A helical minibinder against a Salmonella enterica tetratricopeptide repeat protein

Our starting design was a 64-residue minibinder with two helices, the second lying against a largely helical surface of a tetratricopeptide repeat protein from Salmonella enterica. The structures and binding effects here are computed estimates that only experiments could confirm.

The target sequence was: NILGYFYLNGKRGIKRDLQKGVQWYELAAAQGNADALINLGEIYYSGTQAPLDYARAFEFFDRAAKMGKSRALNYLAWMYTNGQFVDTDCRKAAELFAQGRTSFADDPHFQVTCEKDRQARAEAVAMREK

The starting binder was: NKKKKKKIKKQIKETEAALKRLKEELQQAEEASDGDDDDMDRINDLSMRIHNNTQLLASLKASQ

The two are predicted to dock like this:
């Protein structure tokens, strides 16, 4: 948890140690710590501390969400908004934001991205009906 | 085309305002944080929103 964060980011005088940080998070996750799962997901989601791997990030966030951690719902919602590992699905993203009690409707990134998704789906339907 | 340009300029203005607010909120959250999990959740969310909206702003400006 907090020690893992400091090892990965090198804050408060602790030298960055990717392997040690991941090991601490894996141990905490084995003890049922949903925050450790979120931190593992962030490692693979950011791509700055380990090679980017949206599939692993999604798996960890999904596990944390199933344990009831609302922050994981927020990450999953952004992945559905951005189409990271999963296809963009703004309806699913909105459902996940609502479950996590995160305000999202006035976020310009969400608004622009989801307007484009709605428009693209309408165009695809129109092309099929021709 | 005129309508599209007007919409993009509005979106740029809204995104710039949101980024300013998000950066202020992040600074305040970092200053108030004692490092617990709830504080880190908020900081991580604000950081992600700043990243997303920075990318959006660059894209909108490129479309002008």
């Amino acid at each position: 948890n907090i020690l893992g964060y400091f090892y990965l980011n090198g804050k408060r005088g602790i030298k960055r140690d990717l392997q040690k940080g991941v090991q601490w998070y894996e141990l905490a996750a084995a003890q049922g710590n949903a925050d450790a799962l979120i931190n593992l997901g962030e490692i693979y989601y950011s791509g700055t501390q380990a090679p980017l791997d949206y599939a692993r990030a999604f798996e960890f966030f999904d596990r944390a969400a199933k344990m009831g951690k609302s922050r994981a719902l927020n990450y999953l919602a952004w992945m559905y908004t951005n189409g990271q590992f999963v296809d963009t699905d703004c309806r699913k993203a909105a459902e996940l934001f609502a479950q996590g009690r995160t305000s999202f409707a006035d976020d310009p990134h969400f608004q622009v991205t989801c307007e484009k998704d709605r428009q693209a789906r309408a165009e695809a339907v129109a092309m099929r009906e021709k | 085309n005129k309508k599209k340009k007007k919409k993009i300029k509005k979106q740029i203005k809204e995104t710039e305002a949101a980024l300013k607010r998000l950066k202020e909120e992040l600074q305040q959250a970092e200053e108030a944080s004692d490092g617990d999990d709830d504080d880190m959740d908020r900081i991580n969310d604000l950081s992600m929103r700043i990243h997303n909206n920075t990318q959006l702003l660059a894209s909108l400006k490129a479309s002008q």

Along the binder's second helix, Asp45 hydrogen-bonded to the target's Asn74, and Met48 lay against Tyr45, Tyr75 and Trp78. Farther on, the binder's Arg49, Asn52, Asn53 and Leu56 met the target around Asp107, Pro108, His109 and Val112. From the first helix, Gln11 reached the target's Val112 and Ala18 its Pro108. Every mutation we will discuss was made in the binder.

Trial 1 was N52S, at an asparagine that rested against the target's His109. Predicted affinity decreased. The variant could not be placed reliably on the target, though serine may simply have been too short to support the histidine ring.

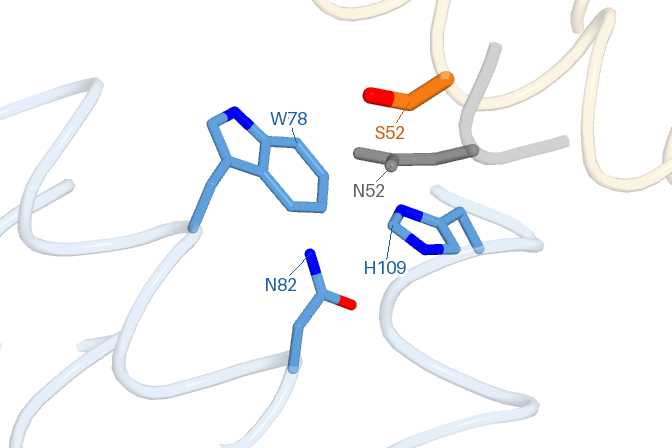
N52S near the target's Trp78, Asn82 and His109, with the old side chain gray, the new one orange and target residues blue. Only one of the repeated predictions is pictured each time, with dashes for its possible hydrogen bonds; the text counts only contacts that most of the models share.

Trial 2, N52Q, lengthened that same neighbor of His109 by one carbon while keeping its amide. This brought a predicted loss, again with an uncertain binding position. With both a shorter and a longer residue faring worse, the site seemed to suit asparagine's particular reach.

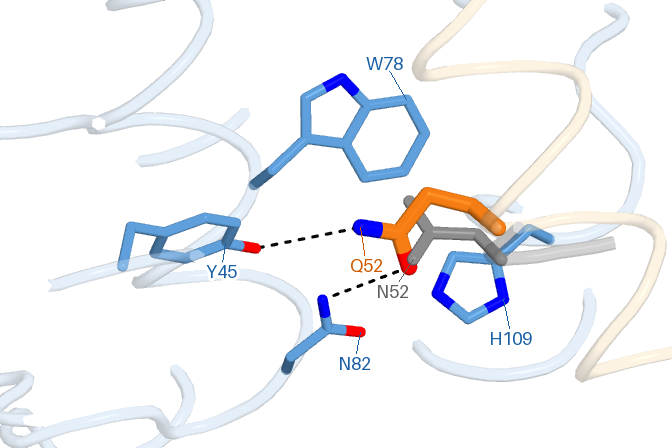
N52Q with the target's Tyr45, Trp78, Asn82 and His109.

Trial 3 combined N44H and D45F. The binder's Asn44 only grazed the target's Glu42, Arg71 and Tyr75, while Asp45 made the hydrogen bond to Asn74. The pair lowered predicted affinity and left no dependable model of the complex. Adjacent rings may have crowded the surface, but we could not blame either alone.

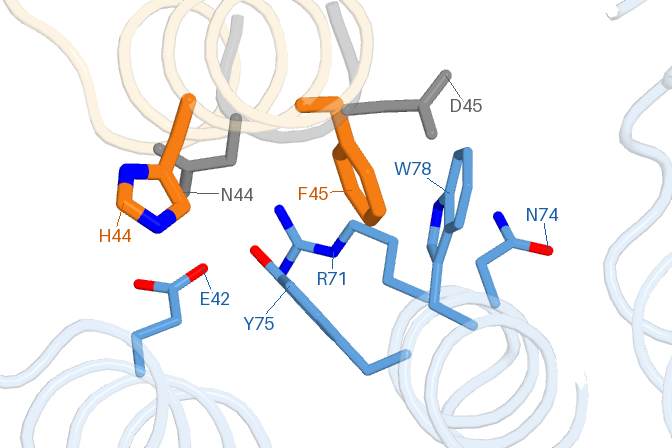
N44H and D45F with the target's Glu42, Arg71, Asn74, Tyr75 and Trp78.

In trial 4, M48I replaced the methionine lying among the target's Tyr45, Tyr75 and Trp78. The predicted gain was large, and this became the best design so far. Isoleucine touched the same rings, and the binder's Asp45 now hydrogen-bonded to Trp78. A branched, less flexible hydrophobic side chain probably fitted this aromatic patch more snugly, with less freedom to lose on binding.

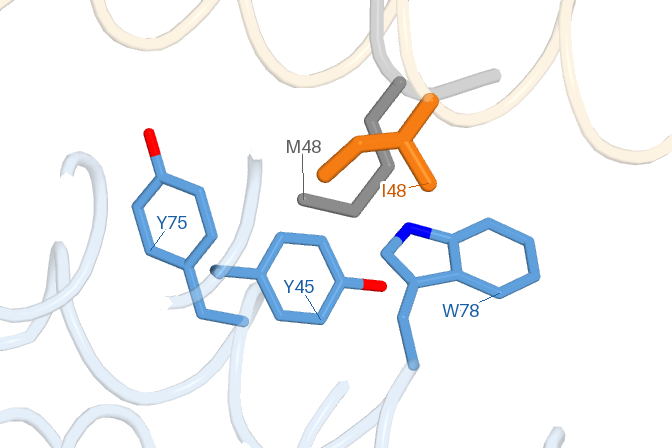
M48I with the target's Tyr45, Tyr75 and Trp78.

Working from the Ile48 design, trial 5 paired K7R with L56V. Lys7, on the first helix, formed a salt bridge with the target's Glu115, and Leu56 nestled against Pro108, His109 and Val112. Predicted affinity fell sharply, and the binder's placement became unclear. Arginine kept the charge whereas valine shortened the hydrophobic reach, making L56V a plausible but unproven cause.

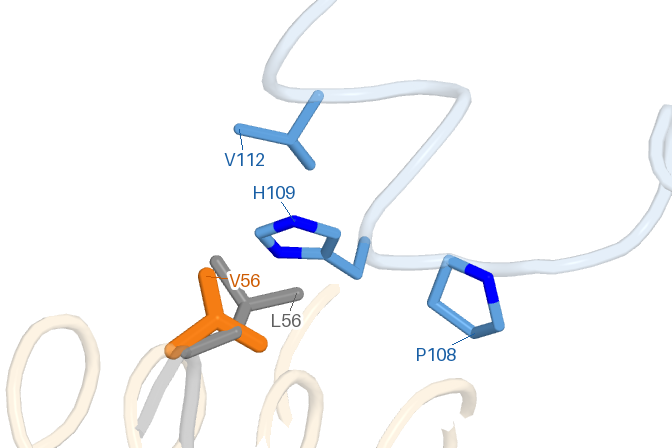
L56V, laid onto the earlier design's pose, with the target's Pro108, His109 and Val112.

Trial 6 was R49K. The arginine leaned on the target's Trp78, hydrogen-bonded to the backbone of Ser103 and formed a salt bridge with Asp107. We saw a predicted loss. Lysine kept the Trp78 and Ser103 contacts but dropped the salt bridge, suggesting that positive charge alone was not enough without arginine's longer, broader tip.

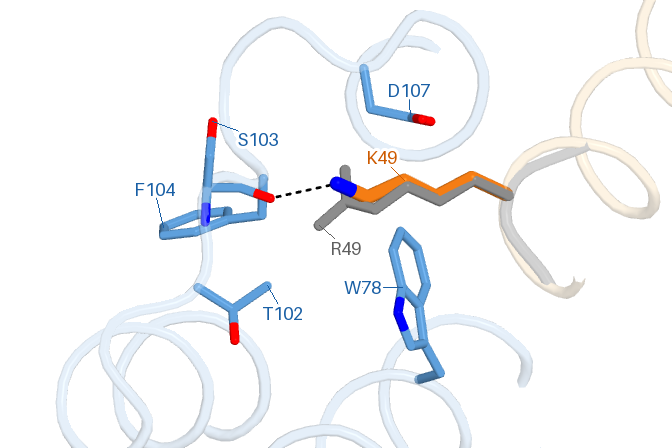
R49K with the target's Trp78, Ser103, Phe104 and Asp107.

For trial 7, N53A removed an amide that hydrogen-bonded to the target's Asp107 and the backbone of His109. A large predicted loss followed, with no trustworthy bound arrangement. Alanine's side chain can make neither bond, so these polar contacts probably helped hold the helix in register.

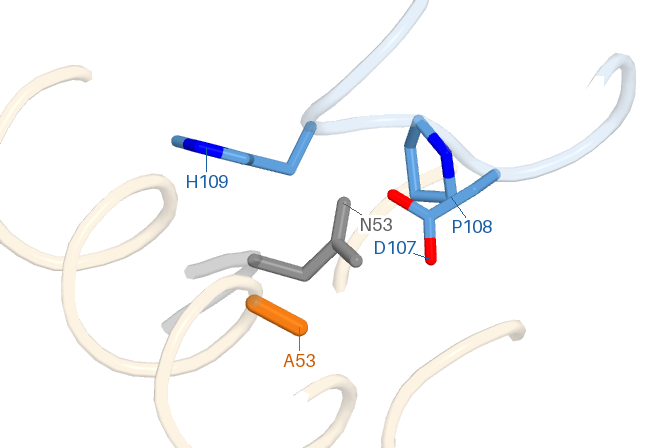
N53A with the target's Asp107, Pro108 and His109.

Trial 8 brought together T15V and S63A. Thr15 brushed the target's Pro108, and Ser63, near the binder's end, had no lasting contact. Predicted affinity went down. The new residues stayed just as peripheral, and the binder's Asp45 picked up a contact with Asn74. These contacts did not explain the loss.

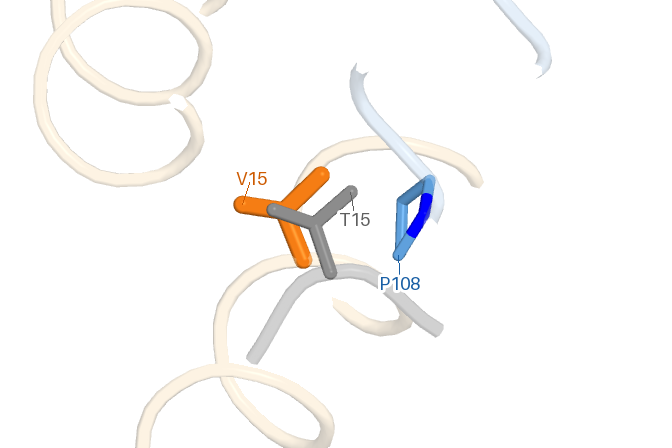
T15V with the target's Pro108.

Trial 9, E14A, trimmed a first-helix glutamate that only skimmed the target's Pro108. Predicted affinity was essentially unchanged, and the mutation was not kept. Alanine remained at the fringe, and although the binder's Asn52 gained a hydrogen bond to Asn82, that brought no evident benefit.

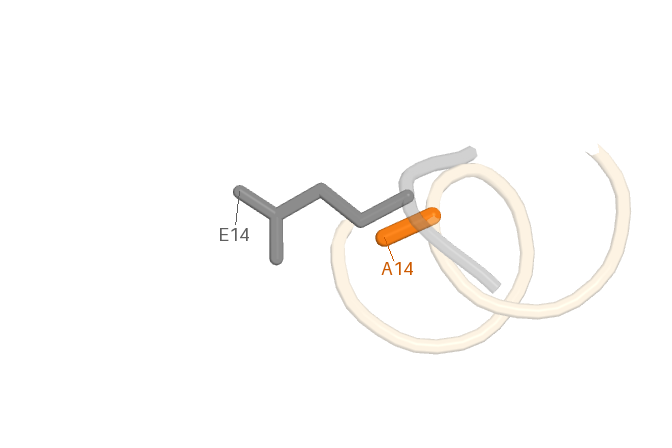
E14A, with no target residue close enough to draw.

In trial 10, D41V replaced an aspartate that lay against the target's Arg71 and formed a salt bridge with it. The result was a predicted loss. Valine still touched Arg71, and the binder's Asp45 added a contact with Asn74, but the charge pairing was gone. That pairing was probably what made aspartate useful here.

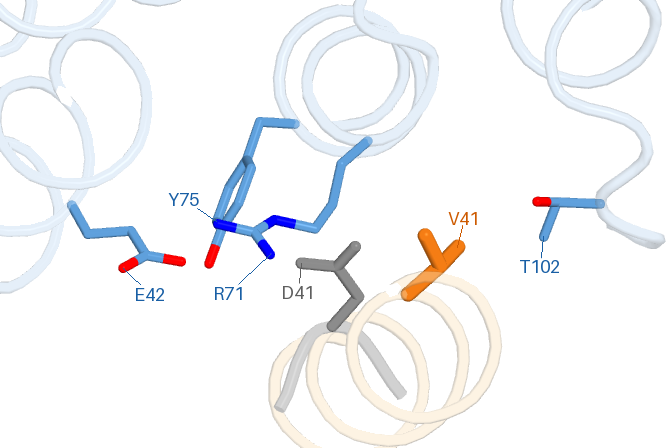
D41V with the target's Glu42, Arg71 and Tyr75.

Trial 11 made D36G in the loop between the binder's helices, where the aspartate had no persistent partner on the target. Predicted affinity held about level, so Asp36 stayed. Glycine found no partner either, as we might expect away from the interface.

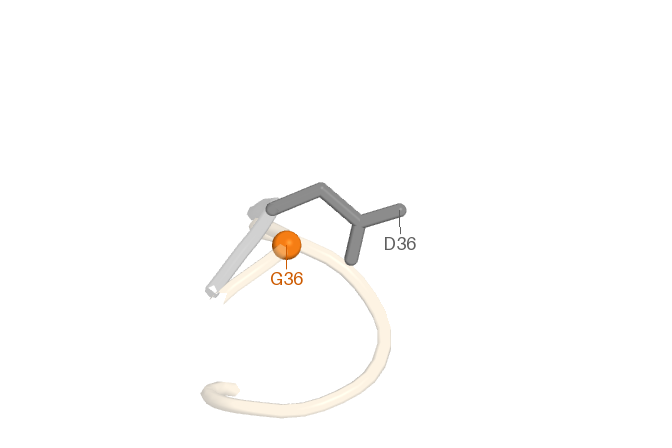
D36G, with no target residue near enough to show.

Trial 12 combined D37E and D45H. Asp37 formed a salt bridge with the target's Arg71 while sitting near the like-charged Asp35, and Asp45 hydrogen-bonded to Trp78. Together the mutations caused a large predicted loss. His45 kept the Trp78 bond, but Glu37 lost the salt bridge and stayed near Asp35, and the binder's Arg49 lost its bond to Ser103. Repulsion without a compensating charge pair may have contributed, though the mutations were not separated.

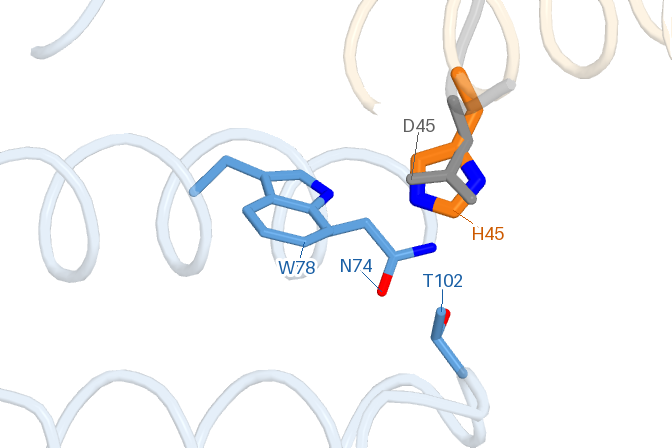
D45H with the target's Asn74, Trp78 and Thr102.

Trial 13 joined R49T and N52H, changing the arginine that touched the target's Trp78, Ser103 and Asp107 and the asparagine beside His109. Predicted affinity dropped steeply, and no binding position was well supported. Threonine would lack arginine's charge and reach, and histidine would add bulk at an apparently selective site, so either or both could have mattered.

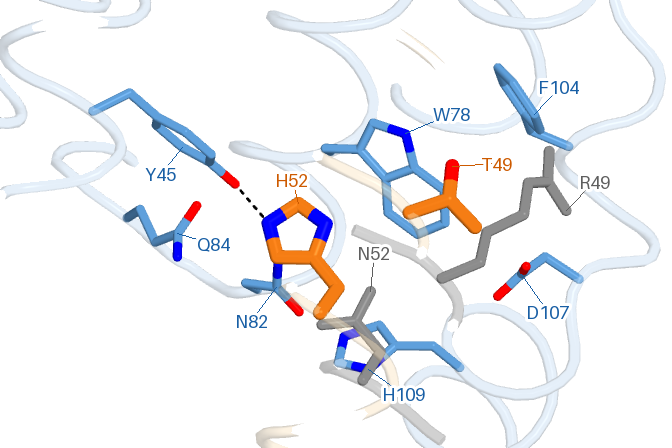
R49T and N52H with the target's Trp78, Asn82, Phe104, Asp107 and His109.

Trial 14 was L56F, at the leucine set against the target's Pro108, His109 and Val112. The predicted loss was large, and the complex could not be modelled with confidence. Phenylalanine is hydrophobic too, so the likely problem was shape, with a rigid ring fitting poorly where leucine had sat.

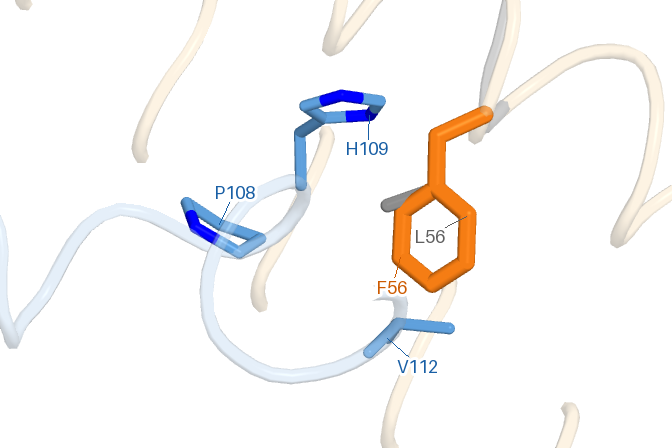
L56F, laid onto the earlier design's pose, with the target's Pro108, His109 and Val112.

Trial 15 paired N1S with D45L. Asn1 had no regular contact with the target, while Asp45 hydrogen-bonded to Trp78. Predicted affinity increased, and both mutations joined Ile48 in the best design so far. Ser1 stayed clear of the target, and Leu45 settled against Asn74 and Tyr75. The binder's Asp38 gained a salt bridge with Arg71, Asp41 a hydrogen bond to Tyr75 and Asp37 a contact with Asp35, while Arg49 gave up its bond to Ser103. Leucine may have offered nonpolar packing without the rings tried there earlier, but no trial changed position 45 alone.

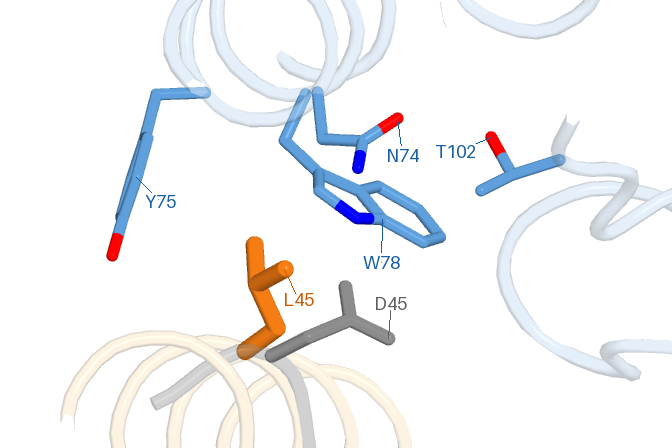
D45L with the target's Asn74, Tyr75 and Trp78.

On that design, trial 16 made R49G and L56G. Arg49 now lay against the target's Trp78 and Phe104 and still paired with Asp107, while Leu56 covered Pro108, His109 and Val112. There was a heavy predicted loss, with no convincing placement on the target. Glycines would remove both sets of side-chain contacts and might also loosen the helix.

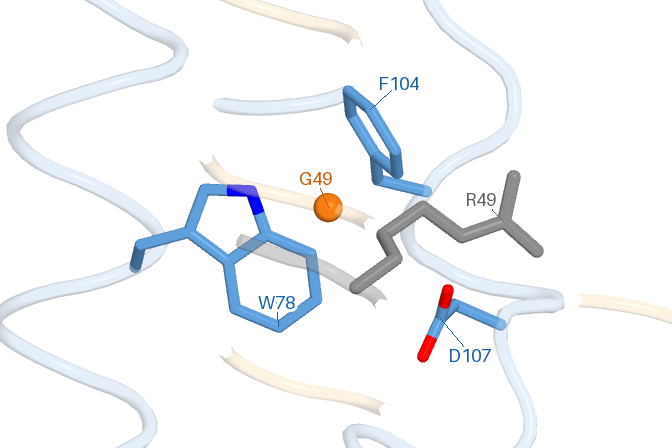
R49G with the target's Trp78, Phe104 and Asp107.

The best design overall came from trial 15, carrying N1S, D45L and M48I. It had a confidently modelled interface and a large predicted gain over the start.

Its sequence was: SKKKKKKIKKQIKETEAALKRLKEELQQAEEASDGDDDDMDRINLLSIRIHNNTQLLASLKASQ

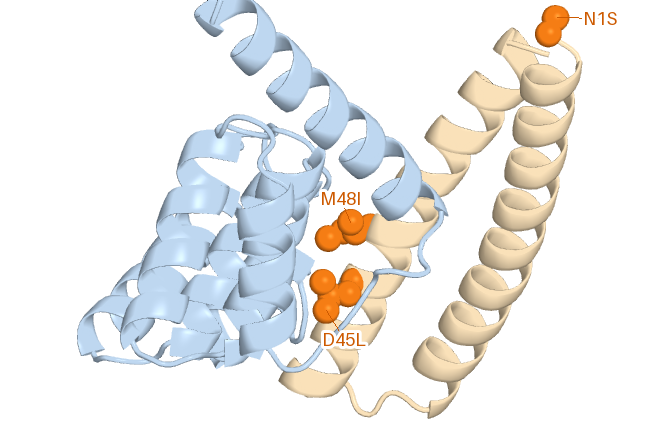
The final complex, with the target pale blue, the binder pale orange and side chains that differ from the start as orange spheres.

So what did this target want? The predictions favored a binder helix presenting aliphatic side chains to the target's aromatic patch: isoleucine at 48 against Tyr45, Tyr75 and Trp78 and, less certainly, leucine at 45 against Asn74 and Tyr75. On one side, they favored aspartate at binder position 41 to pair with the target's Arg71, joined in the final model by Asp38. On the other, they favored arginine at 49 to reach Asp107, asparagine at 52 beside His109, asparagine at 53 to bond with Asp107 and the His109 backbone, and leucine at 56 against Pro108, His109 and Val112.

The predictions argued against removing those charge pairs and hydrogen bonds, resizing position 52 or putting phenylalanine at 56. Smaller residues at 56 and rings at 45 also looked unfavorable, though they were only tried alongside other mutations. The substitutions at binder positions 14 and 36 made little predicted difference, while at the center of the interface even chemically similar side chains were not interchangeable.